Q: What is the target?

A: It is a DUF7832 domain-containing protein from Flavobacteriaceae. Its binding site mixes acidic side chains with aromatic and aliphatic ones, spread over helices and loops.

Q: Here is the target sequence: MFGKLFNKKKKELKEVDESFVFDKAKYHFDSINEAELDEEQAYVHTGLFFAWVIKNDLYSEFLLEESNDEIEKTKSEQISPSELYMNWDGVLIGELLNKIGFNFAMDYFEFDNGEYVNDYEETLSSEDDPDIFRVRNNWENYHKIAKIIDNRFEKWNKNWC

And here is the starting minibinder: GRRTVEELLAEFERELAEVAASPDPDGEAARAERIRILSRFELRLGARPMDPEHRERFRRLAQ

Structure prediction before any mutation:
Amino acid sequence: MFGKLFNKKKKELKEVDESFVFDKAKYHFDSINEAELDEEQAYVHTGLFFAWVIKNDLYSEFLLEESNDEIEKTKSEQISPSELYMNWDGVLIGELLNKIGFNFAMDYFEFDNGEYVNDYEETLSSEDDPDIFRVRNNWENYHKIAKIIDNRFEKWNKNWC
Amino acid sequence: GRRTVEELLAEFERELAEVAASPDPDGEAARAERIRILSRFELRLGARPMDPEHRERFRRLAQ
Repeated sequence: MFGKLFNKKKKELKEVDESFVFDKAKYHFDSINEAELDEEQAYVHTGLFFAWVIKNDLYSEFLLEESNDEIEKTKSEQISPSELYMNWDGVLIGELLNKIGFNFAMDYFEFDNGEYVNDYEETLSSEDDPDIFRVRNNWENYHKIAKIIDNRFEKWNKNWC
Repeated sequence: GRRTVEELLAEFERELAEVAASPDPDGEAARAERIRILSRFELRLGARPMDPEHRERFRRLAQ
């Protein structure tokens, strides 16, 4: 029986802009320190996304060549989910992402236009603990947000097939 | 479409005003929502270069 799936209009993936800055932890240090929060909190929101990138092989050959051991430790959960990002001084730029990863990050993670910050808040904060700068850097929290990112990526990725 | 810093600050102010106009603005739910708004916009605006006027407006709104 011929069931037909209607083809969706596909977007073309853009070339990686290696210099595009998604986030720097240093942008958040003054606010974090003034609020007397753990300095690690400048890293966690982007660090959890970066750990997801690592687990899904959406990083660049450059990152692989520079950080192979830490990539393997992240995948095996031997280090905290944000540790690799912190060891890169908390700078997420296009150079660290492959073509699929860069385009997904531009559509989903980028703070002005993407839904990541909204999903992060909805998933990892609550009325009892509403401050997204108090999310702990652990694998339990990673897996909560990773489930949401997985669903977003699956839907997004169909637009490129 | 990328929103400018001015547009983000205007959105931040509008969201805070909506909480202030809610039925119980001093209640626990309103306080939690204010913290969620503050932390979300701290994250968004922290990733943007801001001139001193924009930084001061953000700090005033966040108080």

How do they meet?

A: All structures and outcomes here are predicted, and none is measured. The binder has 63 residues, so higher numbers always belong to the target. Its second helix lays L43 against the target's H45, V117, I132 and F133, while its arginines pair with D112 and E121. Each step modifies the running best, initially this design.

Q: The first step combines L8R in helix 1, E28D in helix 2 and A47L in a loop. What happens?

A: Binder L8 and E28 only graze D112 and E127, respectively, and A47 rests on target Y27. Predicted binding is reduced, so the set is dropped. R8 gains a salt bridge to D112 and L47 adds target D23 and F111, but binder R40 loses some contact with E121. No single substitution can be blamed.

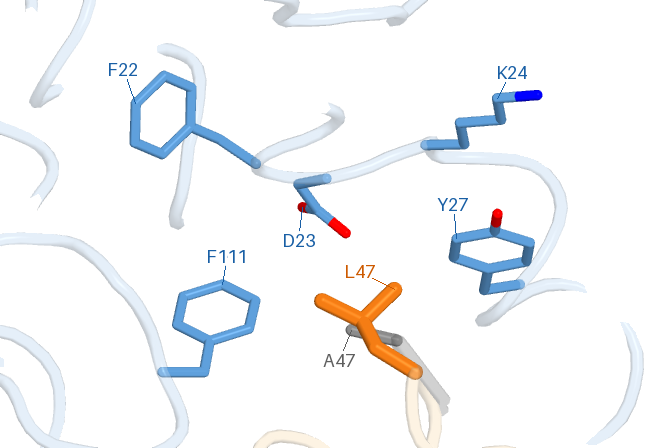
A47L near target D23, Y27 and F111, with the old side chain gray, the new one orange and target residues blue. Here and below, any dashes link polar atoms that lie close in one sampled model; the text goes by what most predictions agree on, which may be fewer bonds.

Q: What about A29E with R40E, in helix 2?

A: The backbone of A29 hydrogen-bonds to E127, while R40 lies on V117 and pairs with E121. The combination is expected to hurt greatly. The binder cannot be placed reliably, plausibly because both new acids would face target acids.

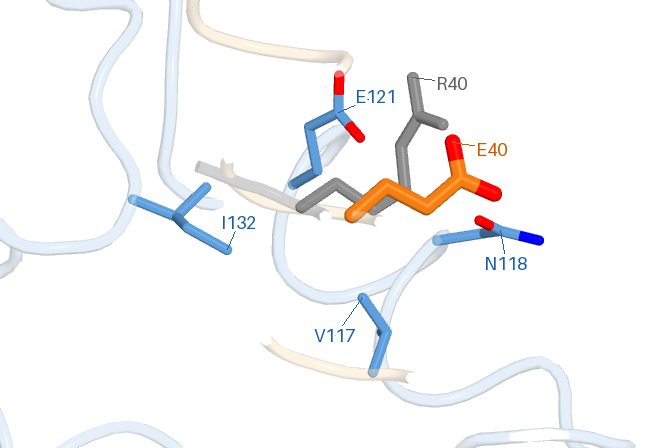
R40E, laid onto the earlier design's pose, near target V117, N118 and E121.

Q: And E42Q alone, further along that helix?

A: E42 leans on F133. Predicted binding is improved, and Q42 joins the running best. It only brushes target S31 and F133, so the benefit may come from shedding a negative charge near an acidic target.

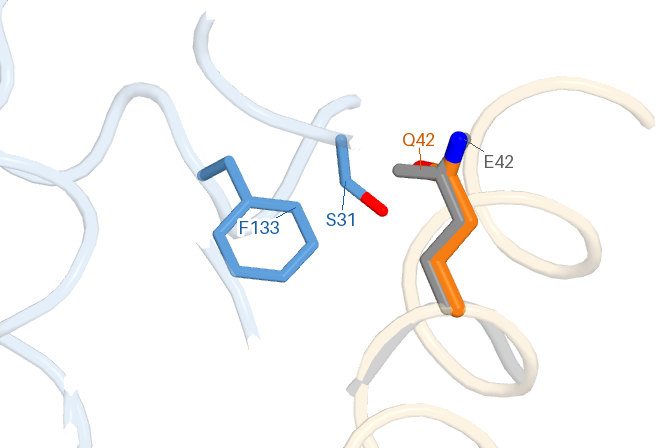
E42Q beside target S31 and F133.

Q: What do R3K and R36K do together?

A: R3, in the opening loop, hydrogen-bonds to the backbone of D112. R36, in helix 2, touches E121 and P130 and bonds to S125. The pair is expected to help and is kept. K3 rests on D112, and K36 on E121, S126 and P130. Binder R44 switches its hydrogen bonding from N118 to the backbone of F111 and D112. Lysine may supply the same charge with a better fit, though neither substitution is isolated.

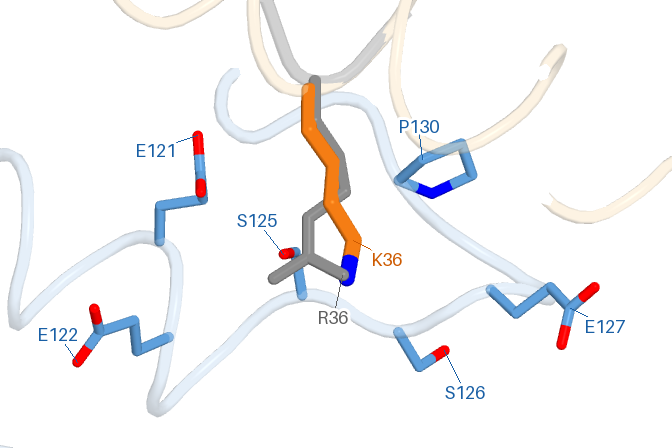
R36K among target E121, S125, S126 and P130.

Q: How does R40A fare?

A: R40 now spans V117, N118 and E121, with a salt bridge to the last. Predicted binding is sharply reduced. Alanine scarcely reaches V117 and I132, suggesting that arginine's length, charge or both matter here.

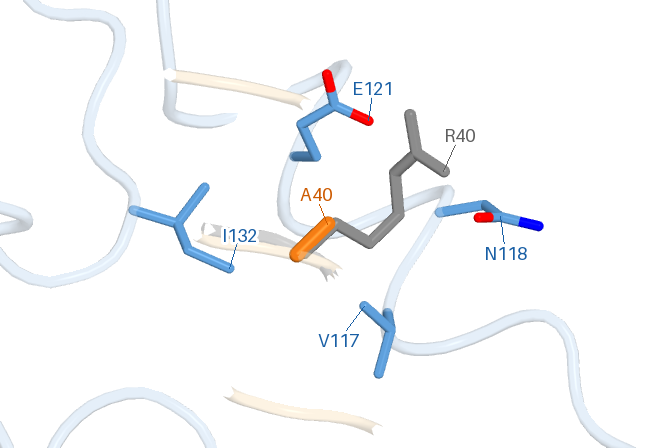
R40A near target V117, N118, E121 and I132.

Q: What about R48V, in the loop after helix 2?

A: R48 forms a salt bridge with D112. Predicted binding is essentially unchanged, and R48 stays. Valine makes no lasting contact, so that bridge seems dispensable, perhaps because binder R2 and K3 also engage D112.

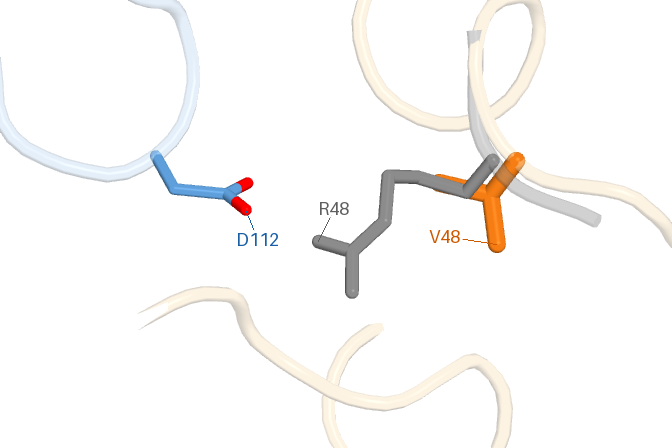
R48V beside target D112.

Q: Suppose K3I, I35E and R40K come together?

A: K3 touches D112, I35 in helix 2 lies against P130 and D131, and R40 pairs with E121. This step is expected to hurt badly. I3 still touches D112, but E35 puts an acid beside D131, and K40 bonds to N118 while losing E121. Repulsion and the missing salt bridge are both plausible causes.

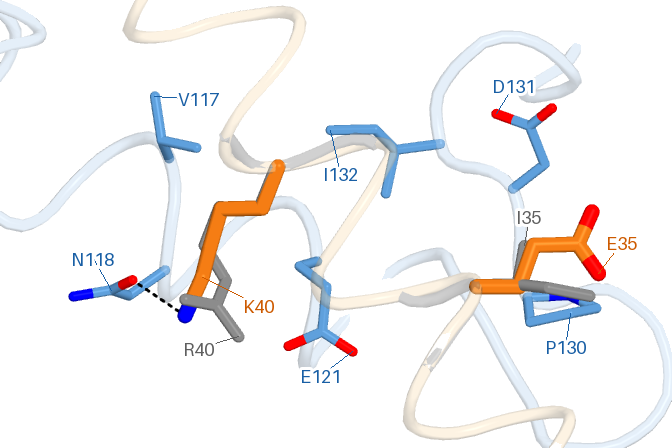
R40K and I35E near target N118, E121, P130 and D131.

Q: And A32S with Q42L, both in helix 2?

A: A32 sits against E127 and P130, while Q42 skims target S31 and F133. Predicted binding is greatly reduced. Yet S32 adds a hydrogen bond to the backbone of E127, and L42 settles onto target S31 and F133. The contacts do not explain the loss.

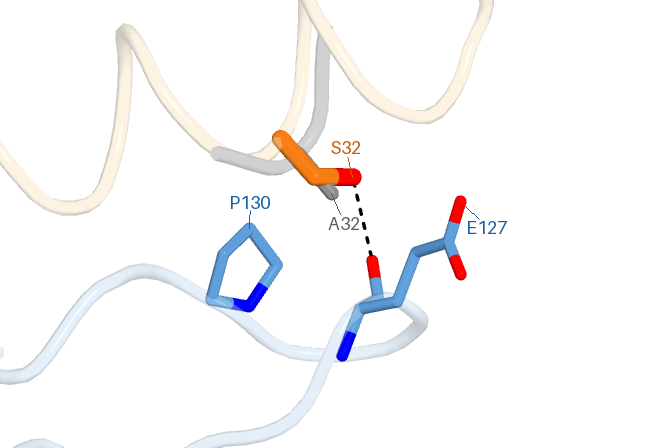
A32S beside target E127 and P130.

Q: What does L43F do?

A: In the running best, L43 nestles against the target's H45, F111 and V117. The substitution is expected to hurt severely. Phenylalanine meets the same residues, so its larger, rigid ring probably fits the space less well than leucine's branched chain.

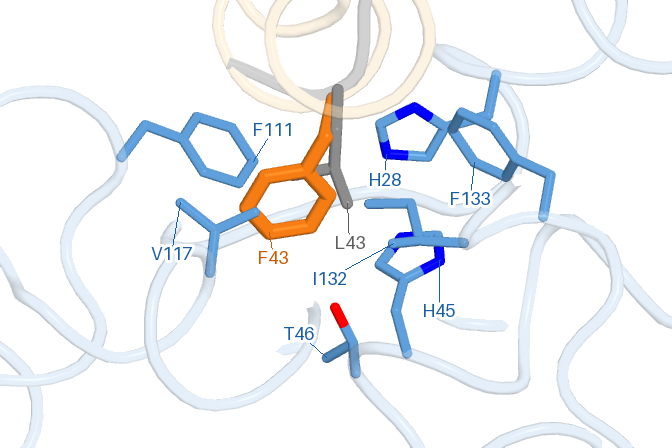
L43F among target H45, F111, V117, I132 and F133.

Q: What about L43Y with K3L?

A: L43 occupies that same largely hydrophobic patch, and K3 touches D112. Predicted binding is much reduced, and no dependable placement emerges. Tyrosine may share phenylalanine's trouble fitting, though the lost charge at position 3 could contribute.

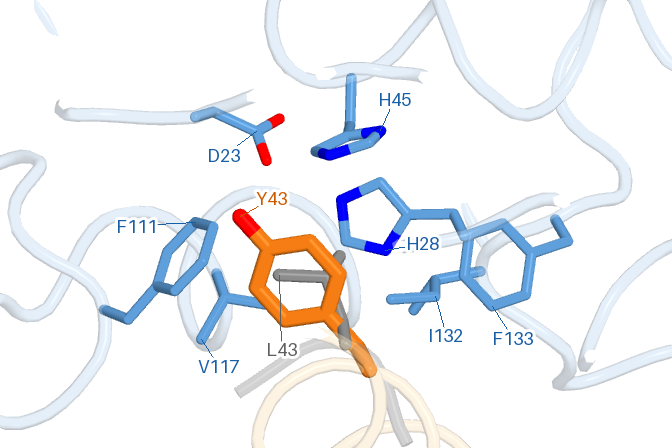
L43Y near target H28, H45, F111 and V117.

Q: How do R2H, I35L and I37K fare?

A: R2, in the opening loop, forms salt bridges with E110 and D112. I35 contacts P130 and D131, and nearby I37 grazes E121. Together the substitutions are expected to hurt greatly. The binder's position becomes uncertain, so the cause is a guess, but mostly neutral histidine would replace those bridges poorly.

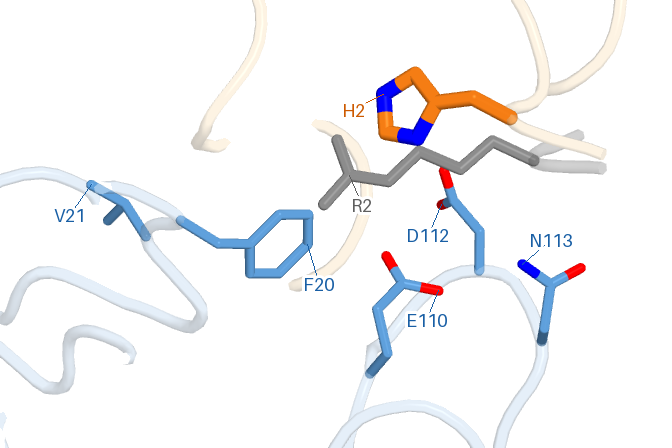
R2H near target F20, E110 and D112.

Q: And G46A, at the end of helix 2?

A: G46 hardly reaches target Y27. Predicted binding stays about the same, so the running best keeps glycine. The added methyl group meets target Y27 and H28, apparently too little to matter alone.

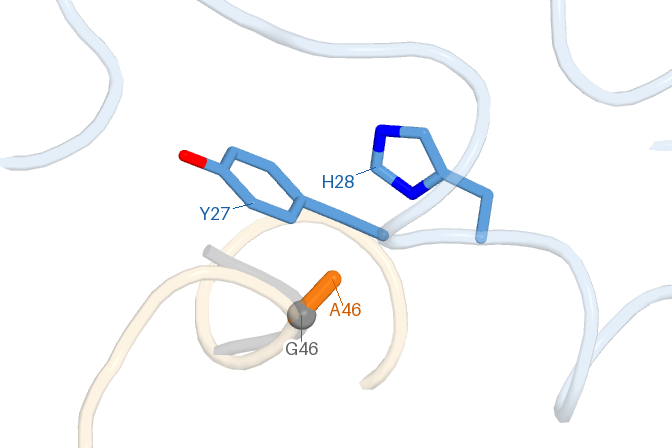
G46A beside target Y27 and H28.

Q: What happens with R2E, I35L and I37F?

A: Again, R2 pairs with E110 and D112, I35 lies on P130 and D131, and I37 skims E121. Predicted binding is steeply reduced, with no trustworthy bound arrangement. E2 would probably repel the target acids, but both steps that alter R2 also carry I35L and replace I37, so the cause stays open.

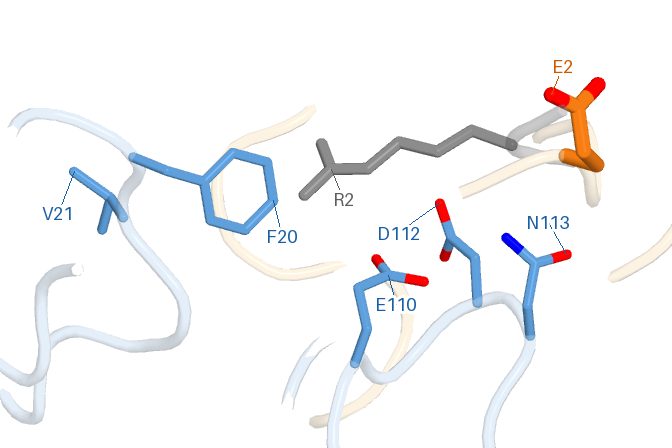
R2E near target F20, E110 and D112.

Q: What about L38A in helix 2, with G46A and R48K?

A: L38 has no stable target contact, G46 grazes target Y27, and R48 pairs with D112. Predicted binding is improved, and all three carry forward. A38 still lacks a steady contact, A46 meets target Y27 and H28, and K48 keeps the bridge. Binder K36 gains a salt bridge to E121, and R40 a hydrogen bond to N118. Since G46A alone is neutral, the benefit probably involves another substitution, perhaps through a better-seated helix.

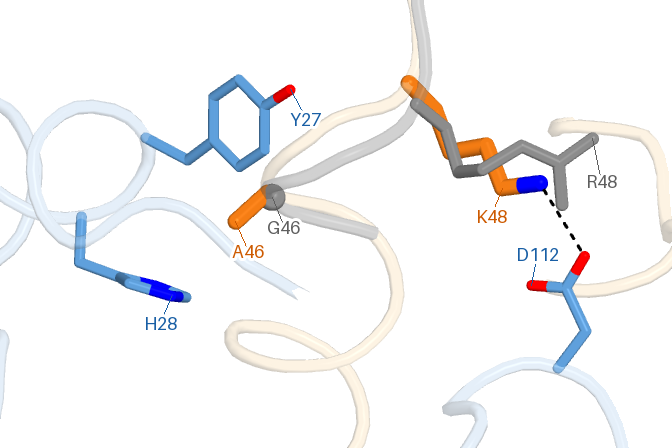
G46A and R48K near target Y27, H28 and D112.

Q: From there, what do L43Y and R44K do?

A: L43 contacts target H45, F111, V117, I132 and F133, and its neighbor R44 bonds to the backbone of F111 and D112. The pair is expected to hurt heavily. Y43 gives up F111 and V117 and reaches target H28, while K44 rests on V117 without those bonds. Both a displaced ring and the lost bonds could contribute.

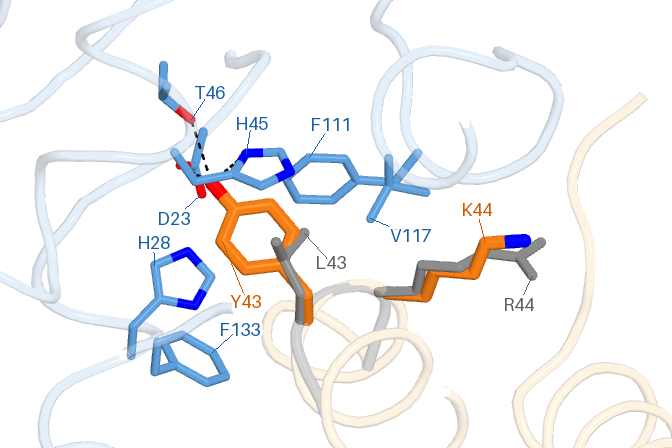
L43Y and R44K among target H28, H45, F111 and V117.

Q: And Q42S?

A: Q42 now lies against target S31 and F133. Predicted binding is reduced. Serine only brushes them, and binder K36 loses its salt bridge. Being uncharged seems insufficient here, and glutamine's reach probably counts too.

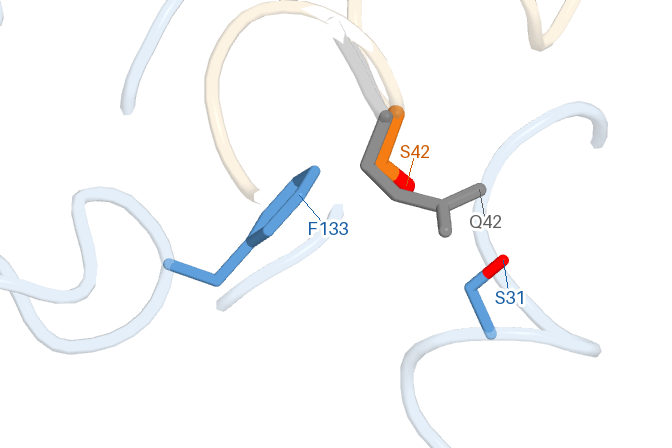
Q42S beside target S31 and F133.

Q: How about K36I?

A: K36 runs along S125, S126 and P130 and pairs with E121. This is expected to hurt a great deal. Isoleucine touches only E121 and P130 and cannot form the bridge, while binder I35, S39 and R40 each lose contact area. A long, positive side chain likely steadies this stretch.

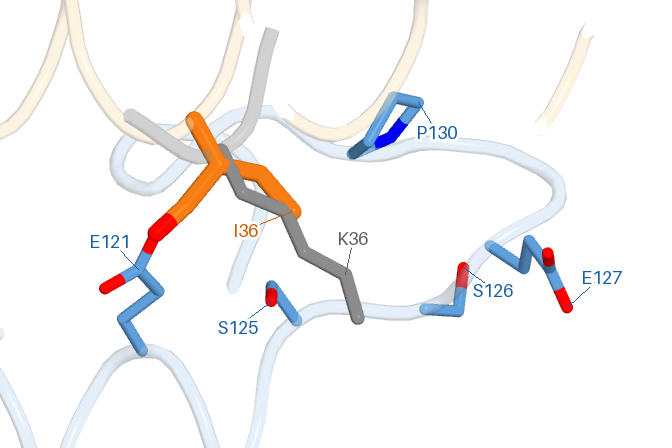
K36I among target E121, S125, S126 and P130.

Q: What does R40Y do?

A: R40 covers V117, hydrogen-bonds to N118 and pairs with E121. Predicted binding is strongly reduced. Tyrosine touches V117 and N118 but makes neither polar interaction, suggesting that bulk cannot replace arginine's charged tip.

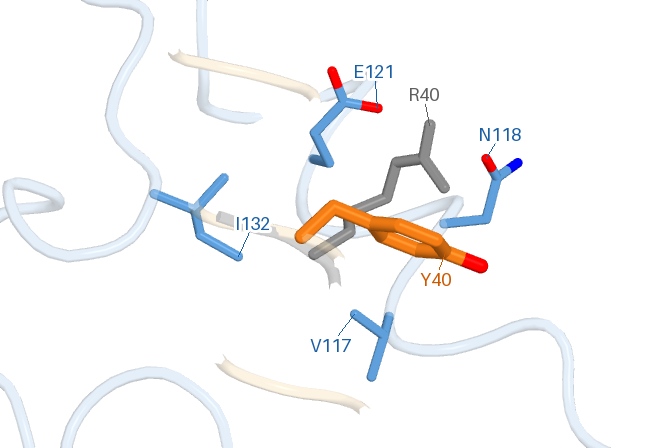
R40Y near target V117, N118 and E121.

Q: And K48F?

A: K48 has a salt bridge to D112. The substitution is expected to hurt. F48 merely grazes D112, and binder G1, R2 and K3 lose polar links to N113, E110 and D112, respectively. Because valine is tolerated in an earlier design, disturbance of the opening loop is a likelier cause than the missing bridge alone.

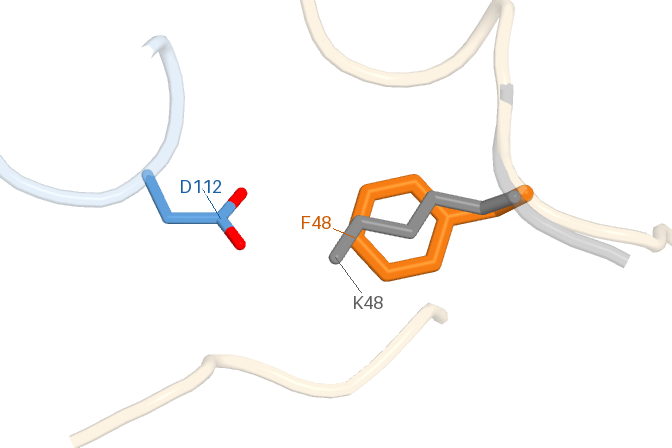
K48F beside target D112.

Q: Which design comes out best overall?

A: The one carrying R3K, R36K, L38A, E42Q, G46A and R48K: GRKTVEELLAEFERELAEVAASPDPDGEAARAERIKIASRFQLRLAAKPMDPEHRERFRRLAQ

Its predicted binding is greatly improved over the start, and its interface is modelled with confidence.

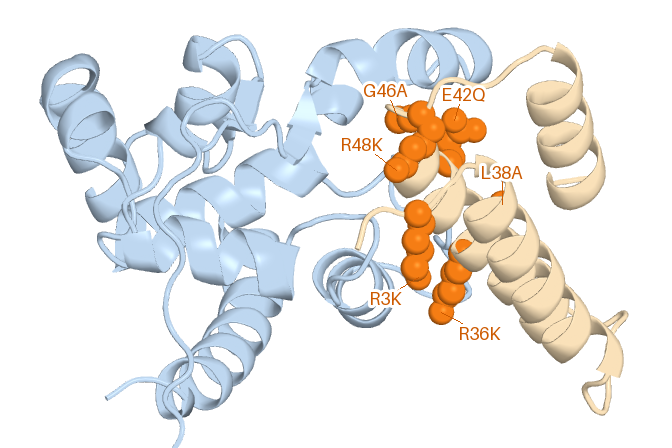
The final complex, with the target pale blue, the binder pale orange and side chains that differ from the start as orange spheres.

Q: So what does this target want from a binder?

A: The predictions favor a helix with a snug hydrophobic anchor beside long, positive side chains. The clearest cases are binder L43 in the patch around F111 and V117, R40 reaching N118 and E121, and K36 also pairing with E121. At position 42, glutamine does better than glutamate or serine.

Less certainly, since the evidence comes from combined substitutions, they favor keeping binder A32 and I35 against P130, R44 on the target backbone, and basic residues at 2 and 3 near E110 and D112. Position 46 accepts glycine or alanine, and 48 accepts arginine, lysine or valine.

The predictions argue against aromatic rings at 43 or 48, replacing R40, isoleucine at 36 and, probably, acids facing the target's acids. Extra contacts alone do not ensure better predicted binding.